Mutational analysis of a minibinder against a Photobacterium methyltransferase

The target is the methylated-DNA--[protein]-cysteine S-methyltransferase of Photobacterium.

Target sequence: MAVMMYYDVIDTVLGKIYLLADSKGLRQLTVGSAGFCPDSSWEHDPDAMKPYTNQLTEYLSGKRQKFTIPLAPQGTPFQQQVWQTLTEIPFGETFNYQQIADKLGTSNAAPAIGITRNVNPIPIIIPCHRVLNSNNSLCNYRYGQEVVSQLLALESGQLSLIPTIIK

Starting binder sequence: MSVLEQIFAQLSPENREDFKELAKNAGEFIIKYENGEDEDFGEEIDDFVNWLIETYGITSKEEAIEAFKKRYEEWKAAQ

The two are predicted to dock like this:
């Protein structure tokens, strides 16, 4: 059964970020460098999306470390387990794929986790940027390694990702 | 026989469905990488294929790559 989909967009240093949700929660986050165009069936409803856009804005400004909004990513049971495990990586910390595999109890599945990380429908909020590859270098990232670097710099206290005049 | 059939024989029915999705995603990334569209994924593709060799006894990297591309193409054709 299809549900009514709501979206909003915010402007950030990373570009435009689109958020899509329904009655079950946040479904998708898209960083605008991908040339994203909202589906014509989605309703632009900033008021309905306010809980999500408020928390994302607080995070990008360095004022929030943990999200409390409901998440409803679509995926297989394995994908859901991986994405849920990613949400457990604390703000400002990084894990490699082996550490994620260990938390899942599937210590030999690290490369499958890598594939699954790269199809995360809600990046930033499901913090796939906190995952390093097995040699602890930055993992390849759908929106590029510069976005990963900026998110990690935000989490170390080095910058804000919301356009502002005040430092 | 085929790489996917070799792997499926070692998986429960539930894990086969999860693996089909994983194989589809890997196939898409391989195709994009080979087309020069997403060069960032090449290392992860190599890690994934090597993991399959070690975990499931796959003997040919090339056959595994072709099987995943085929899985993605089959999925795409069914949409």
């Amino acid at each position: 059964m299809a549900v009514m989909m709501y979206y909003d967009v915010i402007d950030t240093v990373l570009g435009k970020i689109y958020l899509l949700a329904d009655s079950k929660g946040l479904r998708q986050l898209t960083v605008g460098s991908a040339g994203f165009c909202p589906d014509s069936s989605w309703e632009h409803d900033p008021d309905a999306m306010k809980p999500y856009t408020n928390q994302l804005t607080e995070y990008l400004s360095g004022k929030r470390q943990k999200f409390t909004i409901p998440l409803a990513p679509q995926g297989t049971p394995f994908q859901q387990q991986v994405w849920q495990t990613l949400t457990e990586i604390p703000f400002g910390e990084t894990f490699n794929y082996q550490q994620i595999a260990d938390k899942l109890g599937t210590s030999n599945a690290a490369p499958a986790i890598g594939i699954t990380r790269n199809v995360n429908p809600i990046p930033i909020i499901i913090p796939c940027h906190r995952v390093l590859n097995s040699n602890n270098s930055l993992c390849n990232y759908r929106y590029g390694q510069e976005v990963v670097s900026q998110l990690l710099a935000l989490e170390s206290g080095q910058l804000s990702l919301i356009p502002t005049i005040i430092k | 026989m085929s790489v996917l059939e070799q792997i499926f024989a070692q998986l429960s029915p539930e894990n086969r469905e999860d693996f089909k999705e994983l194989a589809k995603n890997a196939g898409e990334f391989i195709i994009k990488y080979e087309n020069g569209e997403d060069e960032d994924f090449g290392e992860e593709i190599d890690d994934f294929v090597n993991w399959l060799i070690e975990t499931y006894g796959i003997t040919s990297k090339e056959e595994a790559i072709e099987a995943f591309k085929k899985r993605y193409e089959e999925w795409k054709a069914a949409q």

All structures and binding outcomes described here are computed predictions, not measurements.

(1) Modelling E43->S with E44->F suggests poorer binding than that of the starting design. In the binder's third helix, E43 originally grazes target N133, while E44 hydrogen-bonds to target Y97 and N118. The mutant cannot be placed reliably, and the effects of its two mutations cannot be separated.

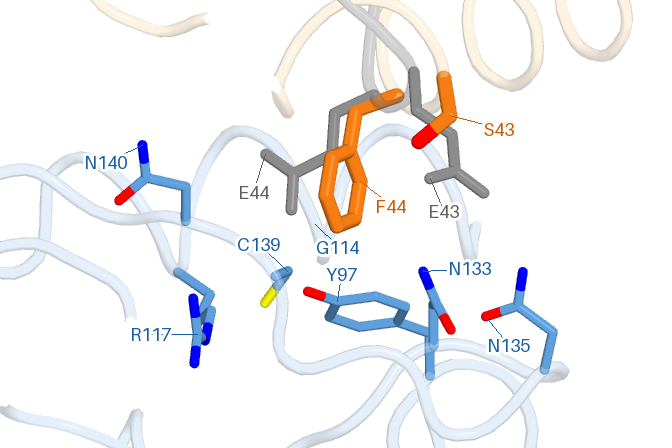
E43->S and E44->F near target Y97, N133 and N140, with old side chains gray, new ones orange and target residues blue. In every panel, a dashed line is a polar contact in that particular model; the discussion ignores those that don't recur across predictions.

(2) In the E21->Y mutant, predicted recognition of the target is poorer. Binder E21, in helix 2, rests against target loop residue T76. An aromatic ring may suit this polar site less than a flexible glutamate, although its position is uncertain.

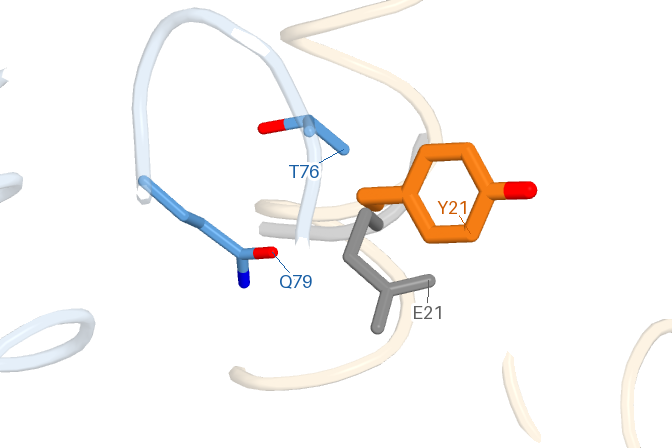
E21->Y beside target T76 and Q79.

(3) The pair D40->E and W51->Y is predicted to be strongly unfavorable for binding. In helix 3, binder D40 originally makes a backbone hydrogen bond to target N140, while W51 bonds to the backbone of target N108 and lies against A109, P111 and A112. No dependable complex emerges for the mutant, and the starting sequence remains the working design.

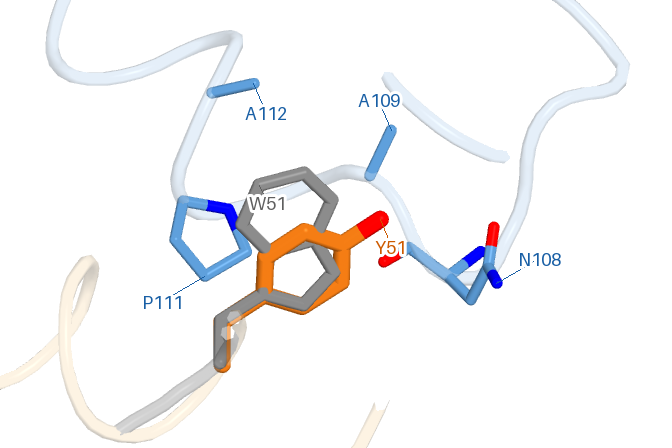
W51->Y, overlaid on the earlier design's pose, near target N108, A109, P111 and A112.

(4) E44->L leaves the binder's predicted hold on the target much tighter. Hydrogen bonds to target Y97 and N118 give way to packing against G114, I115 and N140. Leucine plausibly covers the nonpolar surface at G114 and I115 without the cost of burying a charge. This mutant becomes the working design.

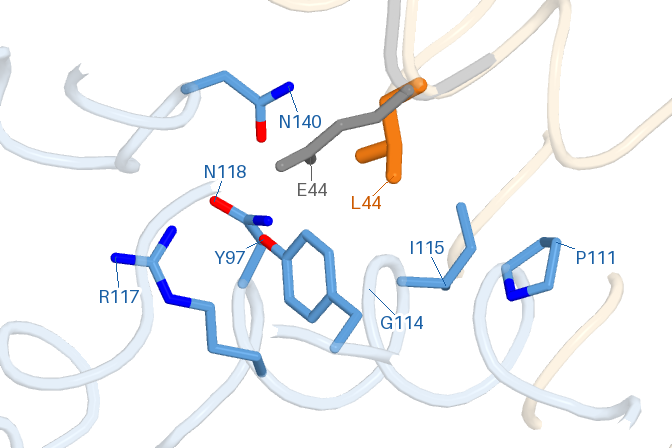
E44->L among target Y97, G114, I115, N118 and N140.

(5) Once N25->Q and F41->L are made, the modelled interaction is severely undermined. Binder residue 25, in helix 2, still meets target V119. In helix 3, F41 lies against target N118 and N140, whereas leucine only brushes N140. Binder D38 gains a hydrogen bond to N140, evidently without compensating, and neither mutation can be blamed alone.

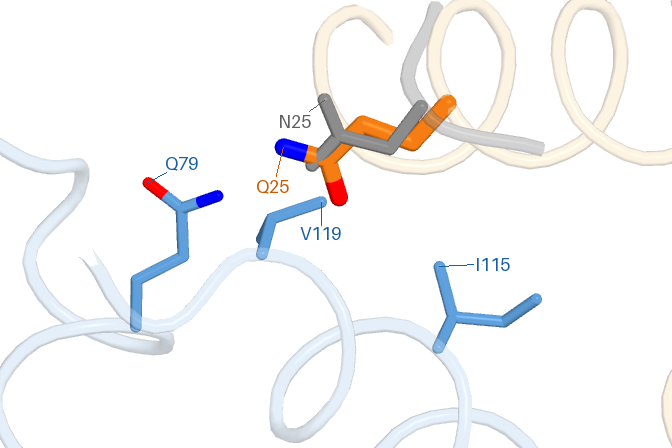
N25->Q near target Q79, I115 and V119.

(6) Modelling E21->Q with F41->L points to poorer binding. The glutamine keeps the contact with target T76, while the leucine again loses most of the ring's packing. Elsewhere, binder D18 gains a hydrogen bond to target T76, and binder L44 reaches target N118. The cost could lie in the lost charge, the smaller side chain or their combination.

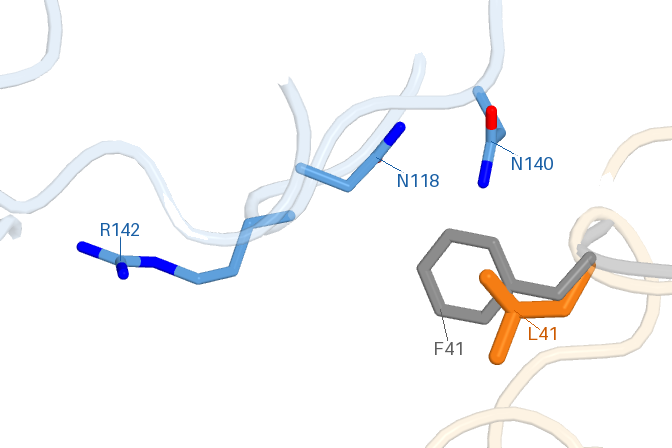
F41->L near target N118, N140 and R142.

(7) In the mutant carrying E21->K and F29->R, predicted recognition is far poorer. Binder E21 originally touches target T76, and F29, also in helix 2, covers target I115, N118 and V119. A charged arginine probably suits that largely nonpolar patch badly, but the mutant has no trustworthy pose, and the charge reversal at 21 may contribute.

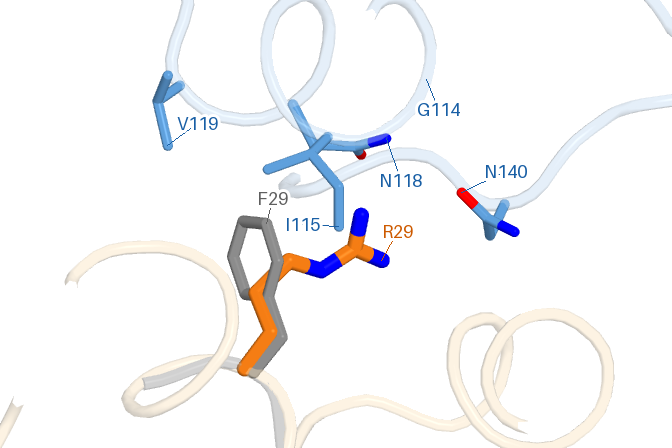
F29->R, overlaid on the earlier design's pose, near target I115, N118 and V119.

(8) Combining L44->Y with D47->Y is computed to be unfavorable for binding. Binder Y44 keeps leucine's contacts with target G114 and I115, adds Y97, P111 and L138, and hydrogen-bonds to the backbones of P111 and G114. Binder residue 47 meets target P111 both before and after. However, binder F41 shifts from target N118 to I115, and binder F48 loses target A112, so the added bulk may disturb neighboring packing.

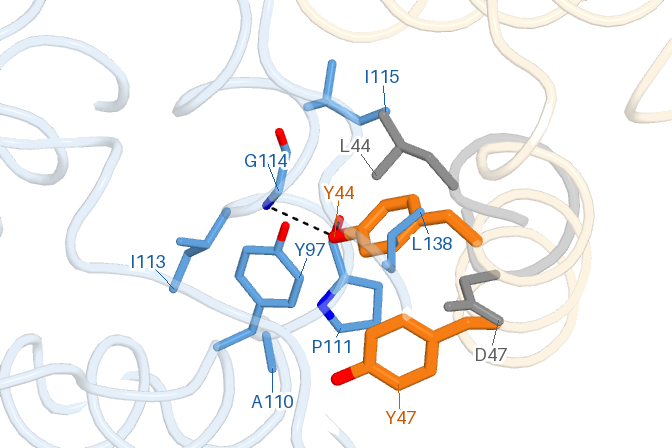
L44->Y and D47->Y among target Y97, P111, G114, I115 and L138.

(9) F8->L together with F41->L leaves the predicted hold tighter. Binder residue 8, in helix 1, has no lasting target contact in either form, and residue 41 gives up target N118 and N140. Binder D18 gains a hydrogen bond to the backbone of target F78, while binder F48 loses target A112. Since F41->L also occurs in two poorer mutants, F8->L may help by adjusting the binder's own packing, but it is not tested alone. Both mutations enter the working design.

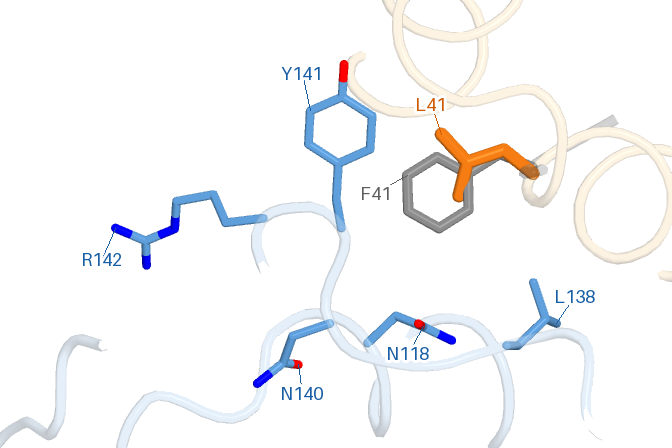
F41->L with target N118, N140 and Y141.

(10) Once W51->Y is made, the computed interaction is greatly weakened. Tyrosine still lies against target A109, P111 and A112 and touches N108, but the hydrogen bond to the N108 backbone disappears. Binder F48 regains target A112, to no avail. This single mutation suggests that the indole supplies a shape and donor geometry that a phenol cannot match.

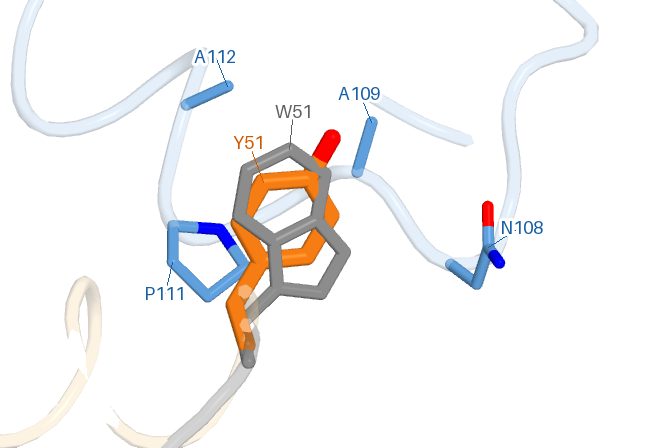
W51->Y against target N108, A109, P111 and A112.

(11) Modelling D38->N with L44->F indicates much poorer binding. Binder loop residue 38 newly meets target Y141, as does binder F29, while residue 44 keeps target G114 and I115 but loses N118. Binder D18 switches its hydrogen bond from target F78 to T76, and binder N25 loses its bond to target Q79. The larger ring may shift the binder, though D38->N could share responsibility.

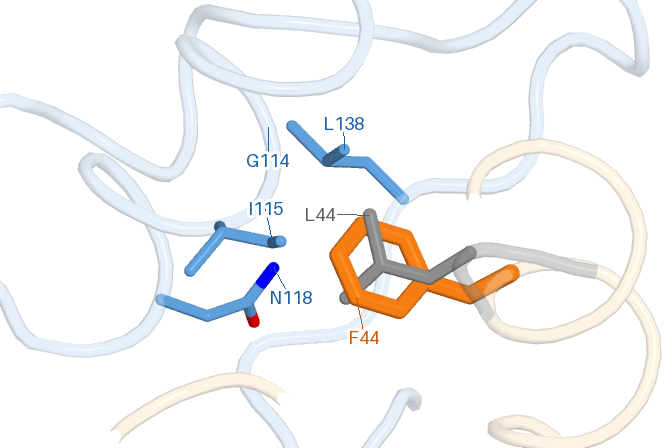
L44->F near target G114, I115, N118 and L138.

(12) In the F48->I mutant, predicted recognition falls sharply. Binder F48, in helix 3, spans target P111 and I115, whereas isoleucine reaches only I115. The hydrogen bonds to target F78 and Q79 are lost again, and new contacts from binder D18, N25 and D47 do not compensate. The flat ring probably fits against the proline better than a shorter, branched side chain.

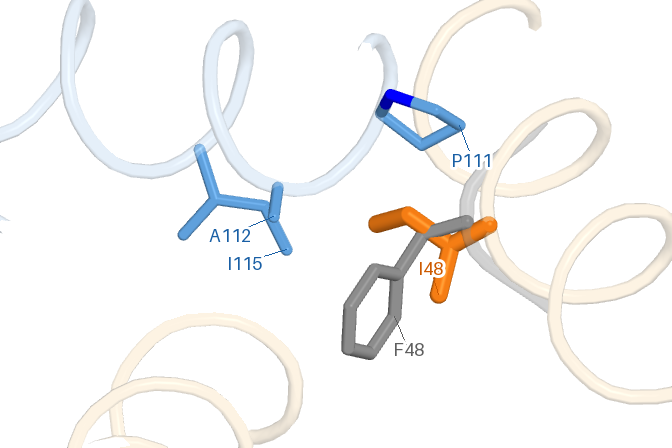
F48->I beside target P111, A112 and I115.

(13) N25->E with L44->P is predicted to be highly unfavorable for binding. In the working design, binder N25 bonds to target Q79 and touches V119, while L44 covers target G114, I115 and N118. The mutant's placement is unresolved. Proline probably distorts helix 3, and the new charge at 25 may add a penalty.

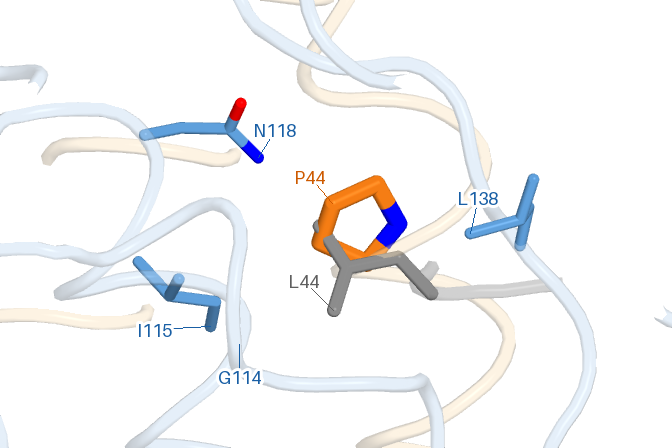
L44->P near target G114, I115 and N118.

(14) E37->P with F68->L leaves the modelled hold tighter than in the working design. Neither binder position, 37 in a loop or 68 in helix 4, contacts the target consistently before or after, although binder F48 recovers target A112. A stiffer loop or repacked core is conceivable, but the contacts do not establish a cause. Both mutations are carried forward.

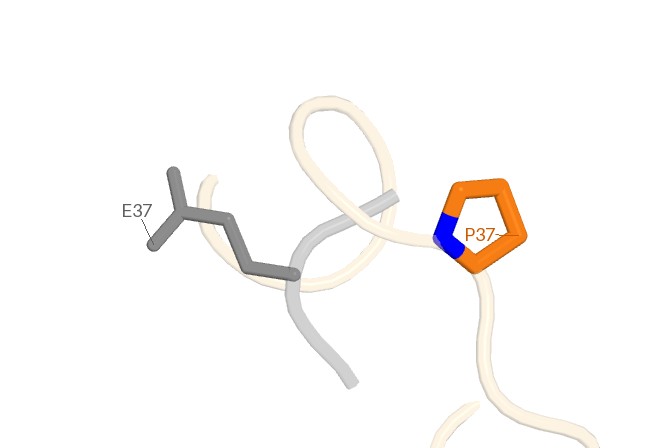
E37->P, with the old binder overlaid on the new pose and no target residue near enough to draw.

(15) Once D40->K and L44->Y are made, the predicted interaction is badly undermined. Binder D40 only skims target L138, C139 and N140, whereas L44 sits against target G114, I115 and N118. No reliable arrangement is found for the mutant. The result agrees with the other aromatic replacements at 44, though each has an accompanying mutation.

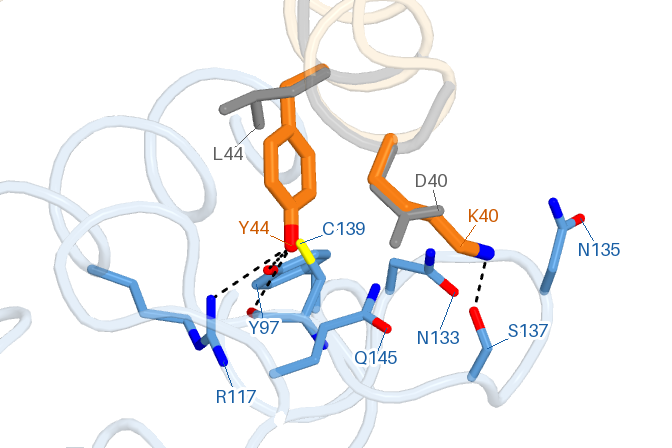
L44->Y and D40->K near target Y97, R117, N135 and C139.

The best design overall is mutant 14, which carries F8->L, E37->P, F41->L, E44->L and F68->L. Its interface is modelled with confidence, and it is predicted to bind far better than the starting design.

Final binder sequence: MSVLEQILAQLSPENREDFKELAKNAGEFIIKYENGPDEDLGELIDDFVNWLIETYGITSKEEAIEALKKRYEEWKAAQ

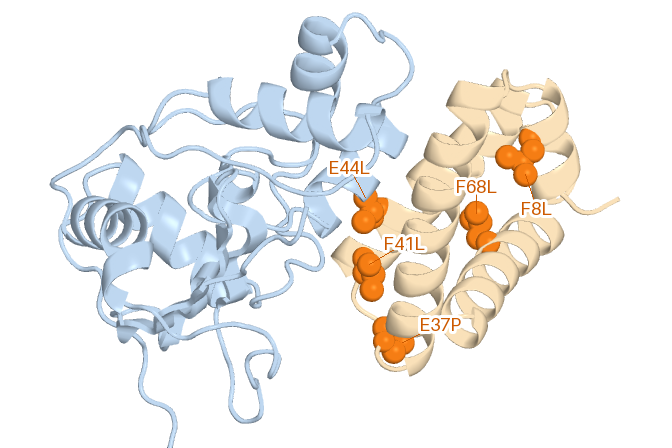
The final complex, with the target pale blue, the binder pale orange and side chains that differ from the start as orange spheres.

The predictions favor a binder whose second and third helices cover the target's helical surface from P111 to V119 with hydrophobic side chains. The clearest preferences are leucine over glutamate at binder position 44, phenylalanine over isoleucine at 48, and tryptophan over tyrosine at 51, where it bonds to the backbone of target N108. Binder L22 and F29 complete this face. Around it, binder D18, N25 and E43 hydrogen-bond to target F78, Q79 and N135, respectively, and binder E21 rests on target T76.

Mutants with aromatics or proline at 44, arginine at 29, or replacements at 21 or 25 all fare worse in the predictions, although most carry paired mutations. Additional contacts do not by themselves improve predicted binding, and changes away from the interface can accompany gains when the central hydrophobic residues are kept.